A methionine flanked by hydrophobic and basic neighbours marks a helix of the target, bacterial 2-amino-4-hydroxy-6-hydroxymethyldihydropteridine pyrophosphokinase. A 63-residue minibinder is modelled against this helix and the adjoining strand and loop. All structures and changes in binding described here are computed, and none is measured.

Target sequence: MEKVFIGVGSNLKNRVMNILKAIKMIEKKINIEKISSFIETEPEEGVKGDKFLNGVISGKTSLSPENLLAFLKEIEVKIGRPIDHPKGDARVIDLDILFYGKKIIKKKNLEIPHPKFRKRIFVLKPFSEIEPDFKDPLTGKKISIIYRELKNENPGENRRC

Starting binder sequence: MNEEYRREVEELIEQLEKKLKSPGFSKTQQSLFRMVRDFFRSNPRDPEDLKIMISVLRRMLRQ

The binder presents its second and third helices to the target. Every substitution is in the binder and is made on the running best, initially the starting design.

Asp49→Val replaces a third-helix residue that contacts target Met17 and forms a salt bridge with target Lys21. Predicted binding is weaker than in the running best. Valine keeps the Met17 contact but cannot pair with the lysine, and binder Ser31 loses its hydrogen bond to target Ser37. These polar losses may explain the decline.

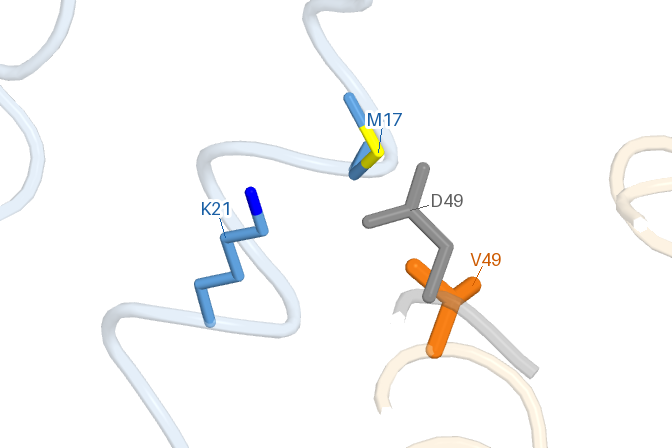
Asp49→Val beside target Met17 and Lys21, with the old side chain gray, the new one orange and target residues blue. Here and below, any dashes link polar atoms that lie close in one sampled model; only those that persist from model to model count as bonds in the text.

Ser31→Asn/Asp49→Met/Ser55→Asp alters the hydrogen-bond partner of target Ser37, the salt-bridge partner of target Lys21 and a neighbour of target Lys24. Against the running best, the variant is predicted to bind far more weakly. Asn31 hydrogen-bonds to target Glu129 instead, Met49 contacts target Asn14 and Met17, and Asp55 pairs with Lys24. The new interactions apparently do not make up for those lost.

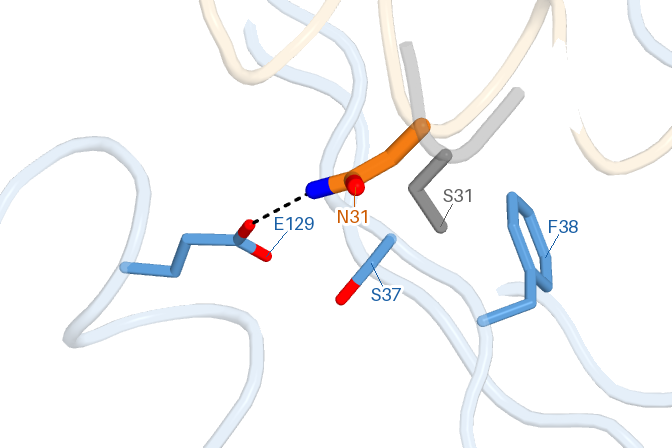
Ser31→Asn with target Ser37, Phe38 and Glu129.

Leu32→Val/Met35→Phe changes two second-helix residues, the first lying against target Ile35 and the second against target Val16 and Phe38. The pair appears to hurt modelled binding severely, and the binder cannot be placed reliably. A shortened side chain beside a rigid ring may spoil the hydrophobic fit.

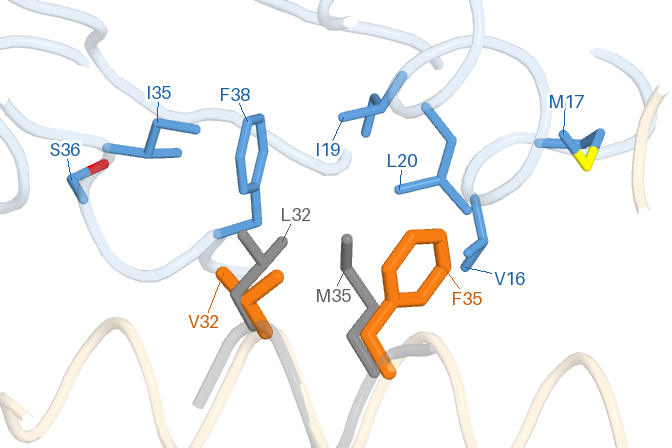
Met35→Phe/Leu32→Val laid onto the earlier pose, near target Val16, Ile35 and Phe38.

Asp49→Glu/Met53→Ile lengthens the acid beside target Met17 and Lys21 and replaces a methionine that only grazes target Leu20. The set outperforms the running best in prediction and is carried forward. Both new residues contact Met17, and binder Thr28 gains a hydrogen bond to target Glu129, although the Lys21 salt bridge disappears. Fuller packing around Met17 is a plausible cause, but neither substitution is tested alone.

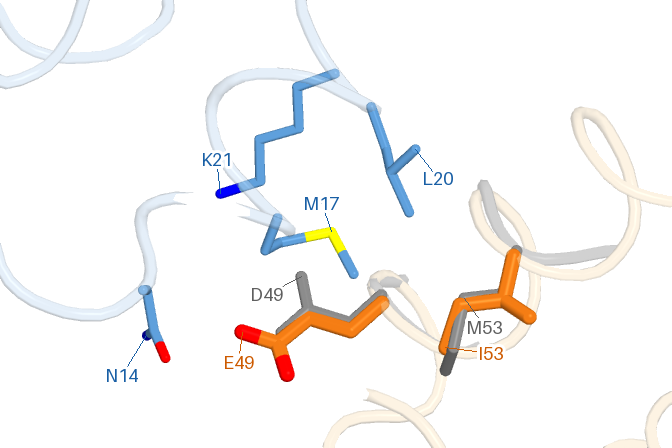
Asp49→Glu/Met53→Ile with target Asn14, Met17, Leu20 and Lys21.

Thr28→Pro, in the second helix, removes a threonine that touches target Ser36 and hydrogen-bonds to target Glu129. It counts as a gain for predicted binding and is retained. Proline gives up the hydrogen bond but touches both residues and also target Ile130. Its compact nonpolar ring probably suits this spot and may steady the start of the helix.

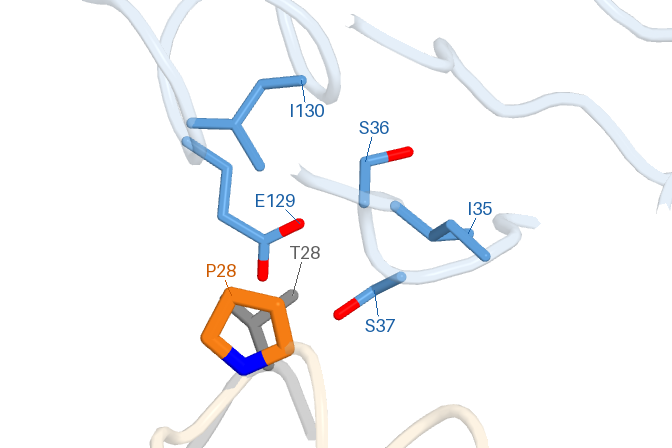
Thr28→Pro with target Ser36, Glu129 and Ile130.

Met1→Ser/Glu49→Ile/Ile52→Thr changes the terminus, which has no stable target contact, the acid beside target Met17, and an isoleucine spanning target Met17, Leu20 and Lys21. The modelled association is weaker than in the running best. The binder shifts, leaving Ile49 against Lys21 and Thr52 against Leu20 and target Lys24. Neither now reaches Met17, and the hydrogen bond to target Ser37 is lost, which may outweigh the hydrogen bonds gained elsewhere.

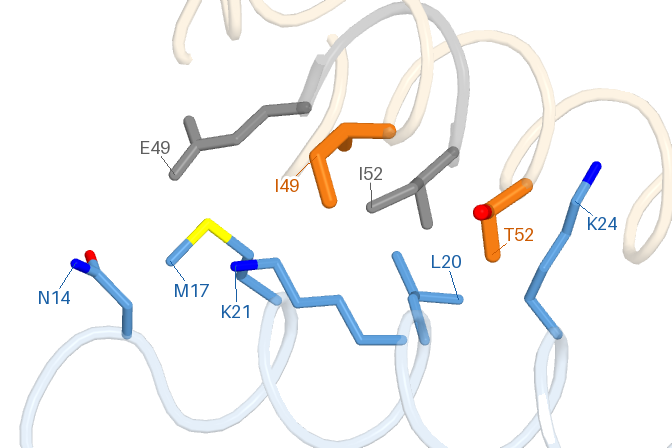
Ile52→Thr/Glu49→Ile with target Met17, Leu20, Lys21 and Lys24.

Ile52→Tyr/Gln63→Leu replaces the same isoleucine and a terminal residue that brushes target Ile32 and Glu33. Compared with the running best, this variant is expected to bind much more weakly. Tyr52 keeps the isoleucine's partners and adds target Lys24, but binder Ile53 loses target Met17. The ring may be too bulky to let the helices sit closely.

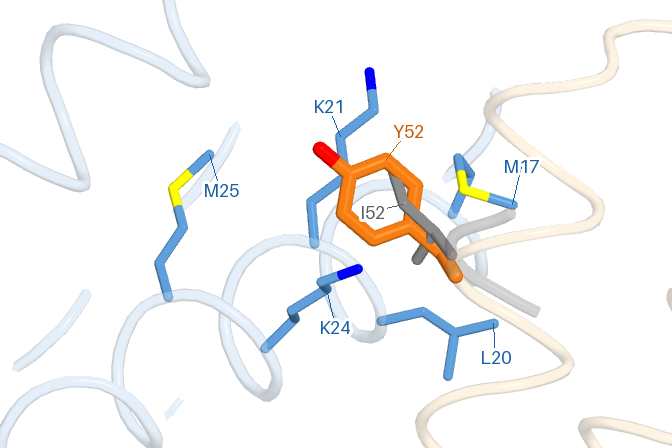
Ile52→Tyr with target Met17, Leu20, Lys21, Lys24 and Met25.

Ser55→Ala removes a hydroxyl from a third-helix residue resting against target Lys24. It appears neutral for predicted binding, and serine stays. Alanine makes the same contact, suggesting that the hydroxyl contributes little.

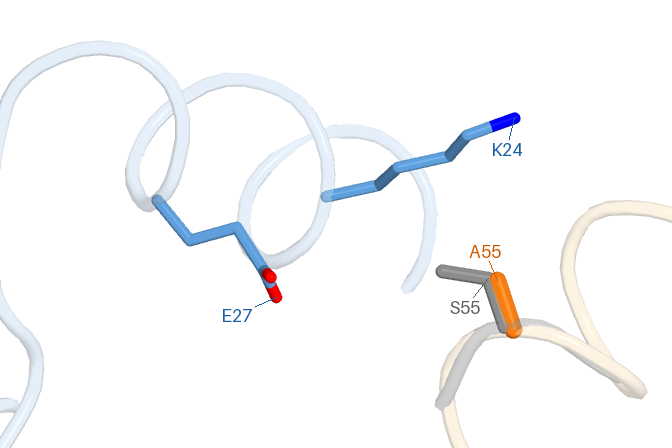
Ser55→Ala with target Lys24 and Glu27.

Pro23→Gly/Ile52→Thr/Arg59→Trp changes a loop residue away from the interface, the isoleucine over target Met17, Leu20 and Lys21, and an arginine that pairs with target Glu27 and touches target Ile32. The set surpasses the running best in prediction and replaces it. Thr52 keeps the isoleucine's contacts and adds target Lys24. Trp59 trades the salt bridge for packing against Glu27, Ile32 and target Ile35, while binder Val56 reaches target Ile23. Broader hydrophobic coverage may underlie the gain. Since Thr52 also appears in an earlier, weaker variant, it cannot simply be credited.

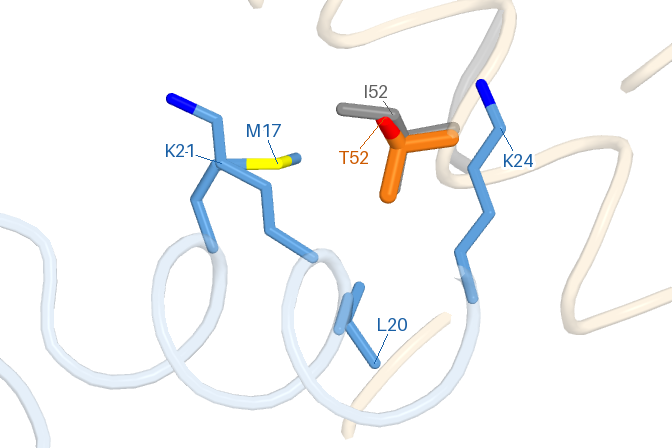
Ile52→Thr with target Met17, Leu20, Lys21 and Lys24.

Pro28→Ser replaces the ring touching target Ser36, Glu129 and Ile130. The substitution rates as roughly neutral for modelled binding, and proline is kept. Serine loses Ile130 but hydrogen-bonds to the backbone of target Ile35, and the two changes may offset each other.

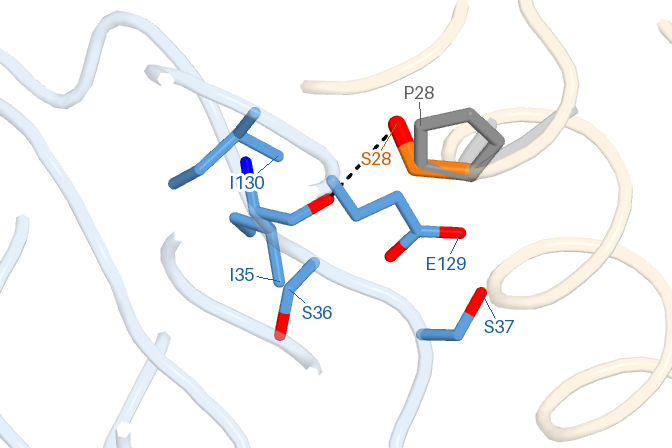
Pro28→Ser with target Ile35, Ser36, Glu129 and Ile130.

Met35→Ser/Lys51→Gln/Ser55→Lys alters the methionine on target Val16 and Phe38 and two neighbours of target Lys24, of which Lys51 makes only marginal contact. Computed binding is far weaker than in the running best. Ser35 scarcely reaches the methionine's partners, Gln51 has no lasting contact, and Lys55 forms a salt bridge with target Glu27. Uncovering the hydrophobic patch likely costs more than the charge pair returns.

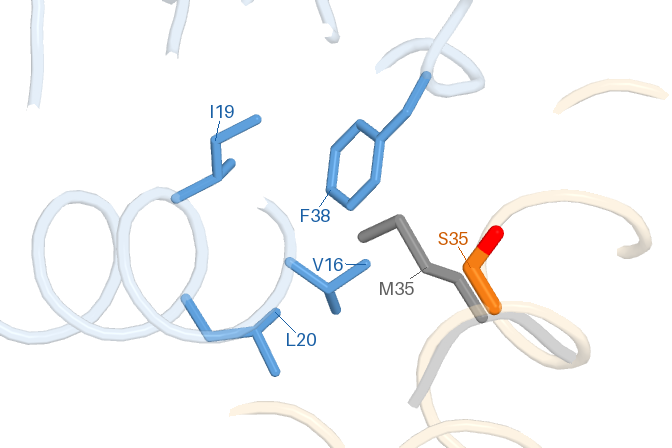
Met35→Ser with target Val16, Ile19, Leu20 and Phe38.

Val36→Lys/Val56→Phe replaces two valines that meet target Leu20 from different helices, with Val56 also touching target Ile23. Relative to the running best, the variant is predicted to bind far less well, and no dependable binding geometry emerges. A charge and a large ring are probably hard to accommodate around Leu20.

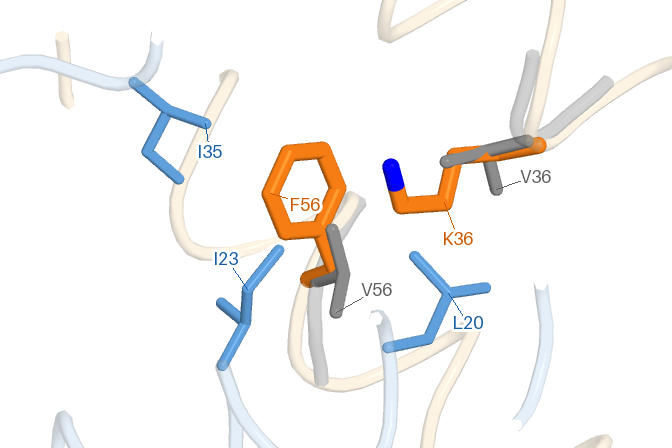
Val56→Phe/Val36→Lys laid onto the earlier pose, with target Leu20, Ile23 and Ile35.

Leu32→Ala/Glu49→Arg changes the leucine on target Ile35 and the glutamate that, in the running best, touches target Met17 and hydrogen-bonds to target Asn14. The pair seems very damaging to predicted binding and leaves the binder's placement uncertain. Alanine would remove hydrophobic packing, while arginine would bring positive charge near target Lys21. Either could be responsible.

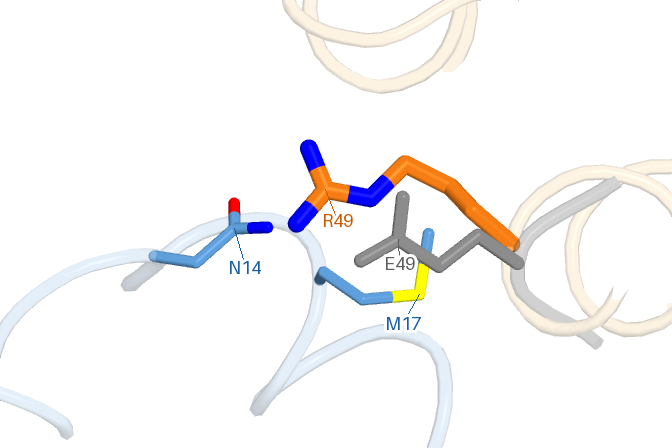
Glu49→Arg laid onto the earlier pose, with target Asn14 and Met17.

Lys27→Met/Pro28→Trp replaces a lysine that skims target Ser37 and the proline on target Ser36, Glu129 and Ile130. The set underperforms the running best in prediction. Met27 makes no persistent contact, and Trp28 lies instead along target Glu33, Lys34 and Ile35, hydrogen-bonding to the Glu33 backbone. Binder Leu32 loses Ile35, suggesting that the large ring disturbs neighbouring packing.

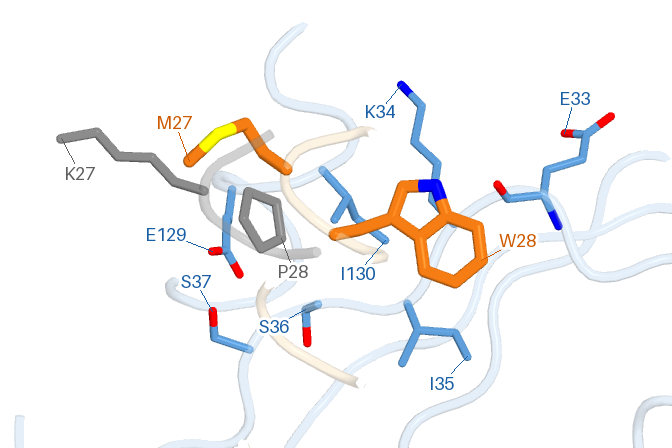
Pro28→Trp/Lys27→Met with target Glu33, Lys34, Ile35, Ser36, Glu129 and Ile130.

Arg34→Tyr/Phe39→Tyr changes a second-helix residue without a stable target partner and the ring against target Asn14, Val16 and Met17. The pair is about neutral for predicted binding and is not adopted. Tyr34 remains free of the target, and Tyr39 keeps Val16 and Met17 but not Asn14. The preserved aromatic packing probably accounts for the tolerance.

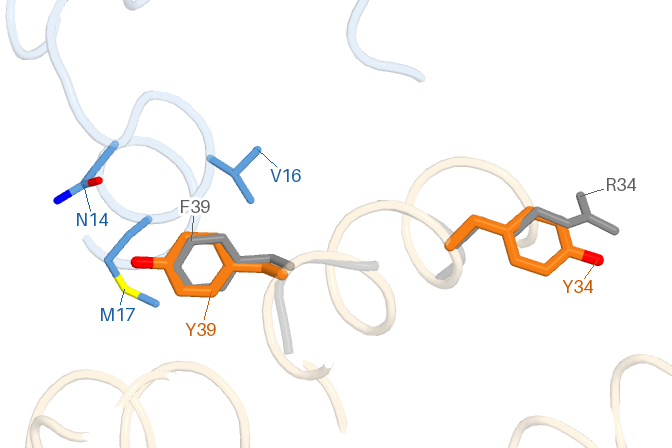
Phe39→Tyr/Arg34→Tyr with target Asn14, Val16 and Met17.

Val36→Asp/Glu49→Asp/Thr52→Leu alters the valine on target Leu20, the glutamate at target Asn14 and Met17, and the threonine spanning Met17, Leu20 and the nearby lysines. Predicted binding falls far below that of the running best, with no trustworthy arrangement of the complex. Burying a carboxylate against Leu20 is a likely cause, though the other substitutions may contribute.

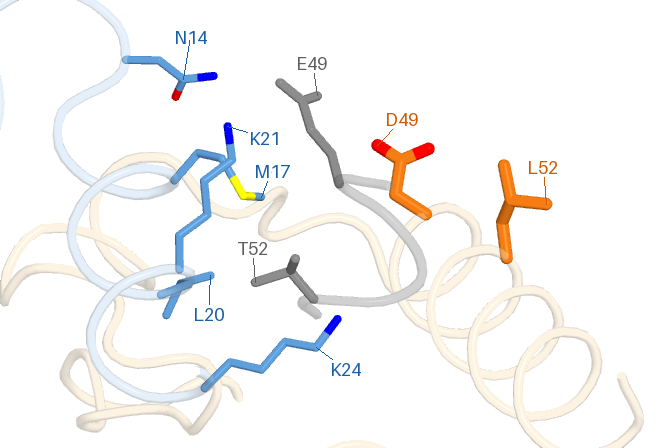
Thr52→Leu/Glu49→Asp laid onto the earlier pose, with target Asn14, Met17, Leu20, Lys21 and Lys24.

The best design overall carries Pro23→Gly/Thr28→Pro/Asp49→Glu/Ile52→Thr/Met53→Ile/Arg59→Trp. It is predicted to bind far better than the starting design, and its interface is modelled with confidence. Binder Arg62 now supplies the salt bridge to target Glu27.

Final binder sequence: MNEEYRREVEELIEQLEKKLKSGGFSKPQQSLFRMVRDFFRSNPRDPEELKTIISVLRWMLRQ

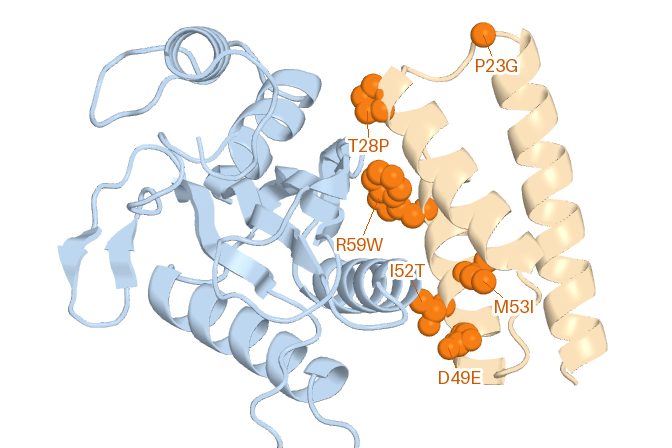
The final complex, with the target pale blue, the binder pale orange and side chains that differ from the start as orange spheres.

The predictions favor a binder that covers this target's hydrophobic face with closely fitted side chains. That means Leu32 on target Ile35, Met35 on target Val16 and Phe38, valines at 36 and 56 on target Leu20, and an aromatic ring at 39 with Ile53 around target Met17. Threonine at 52 and tryptophan at 59 are favored as part of a set. At the rim, the predictions favor proline or serine at 28, Ser31 for its hydrogen bond to target Ser37, an acid at 49, and serine or alanine at 55.

They disfavor variants that place charge at 36, shorten 32, shrink or stiffen 35, remove the acid at 49, or put large rings at 28, 52 or 56, although most of this evidence comes from combined substitutions. Added salt bridges do not rescue the variants that lose established contacts, so the predictions favor securing the hydrophobic fit first.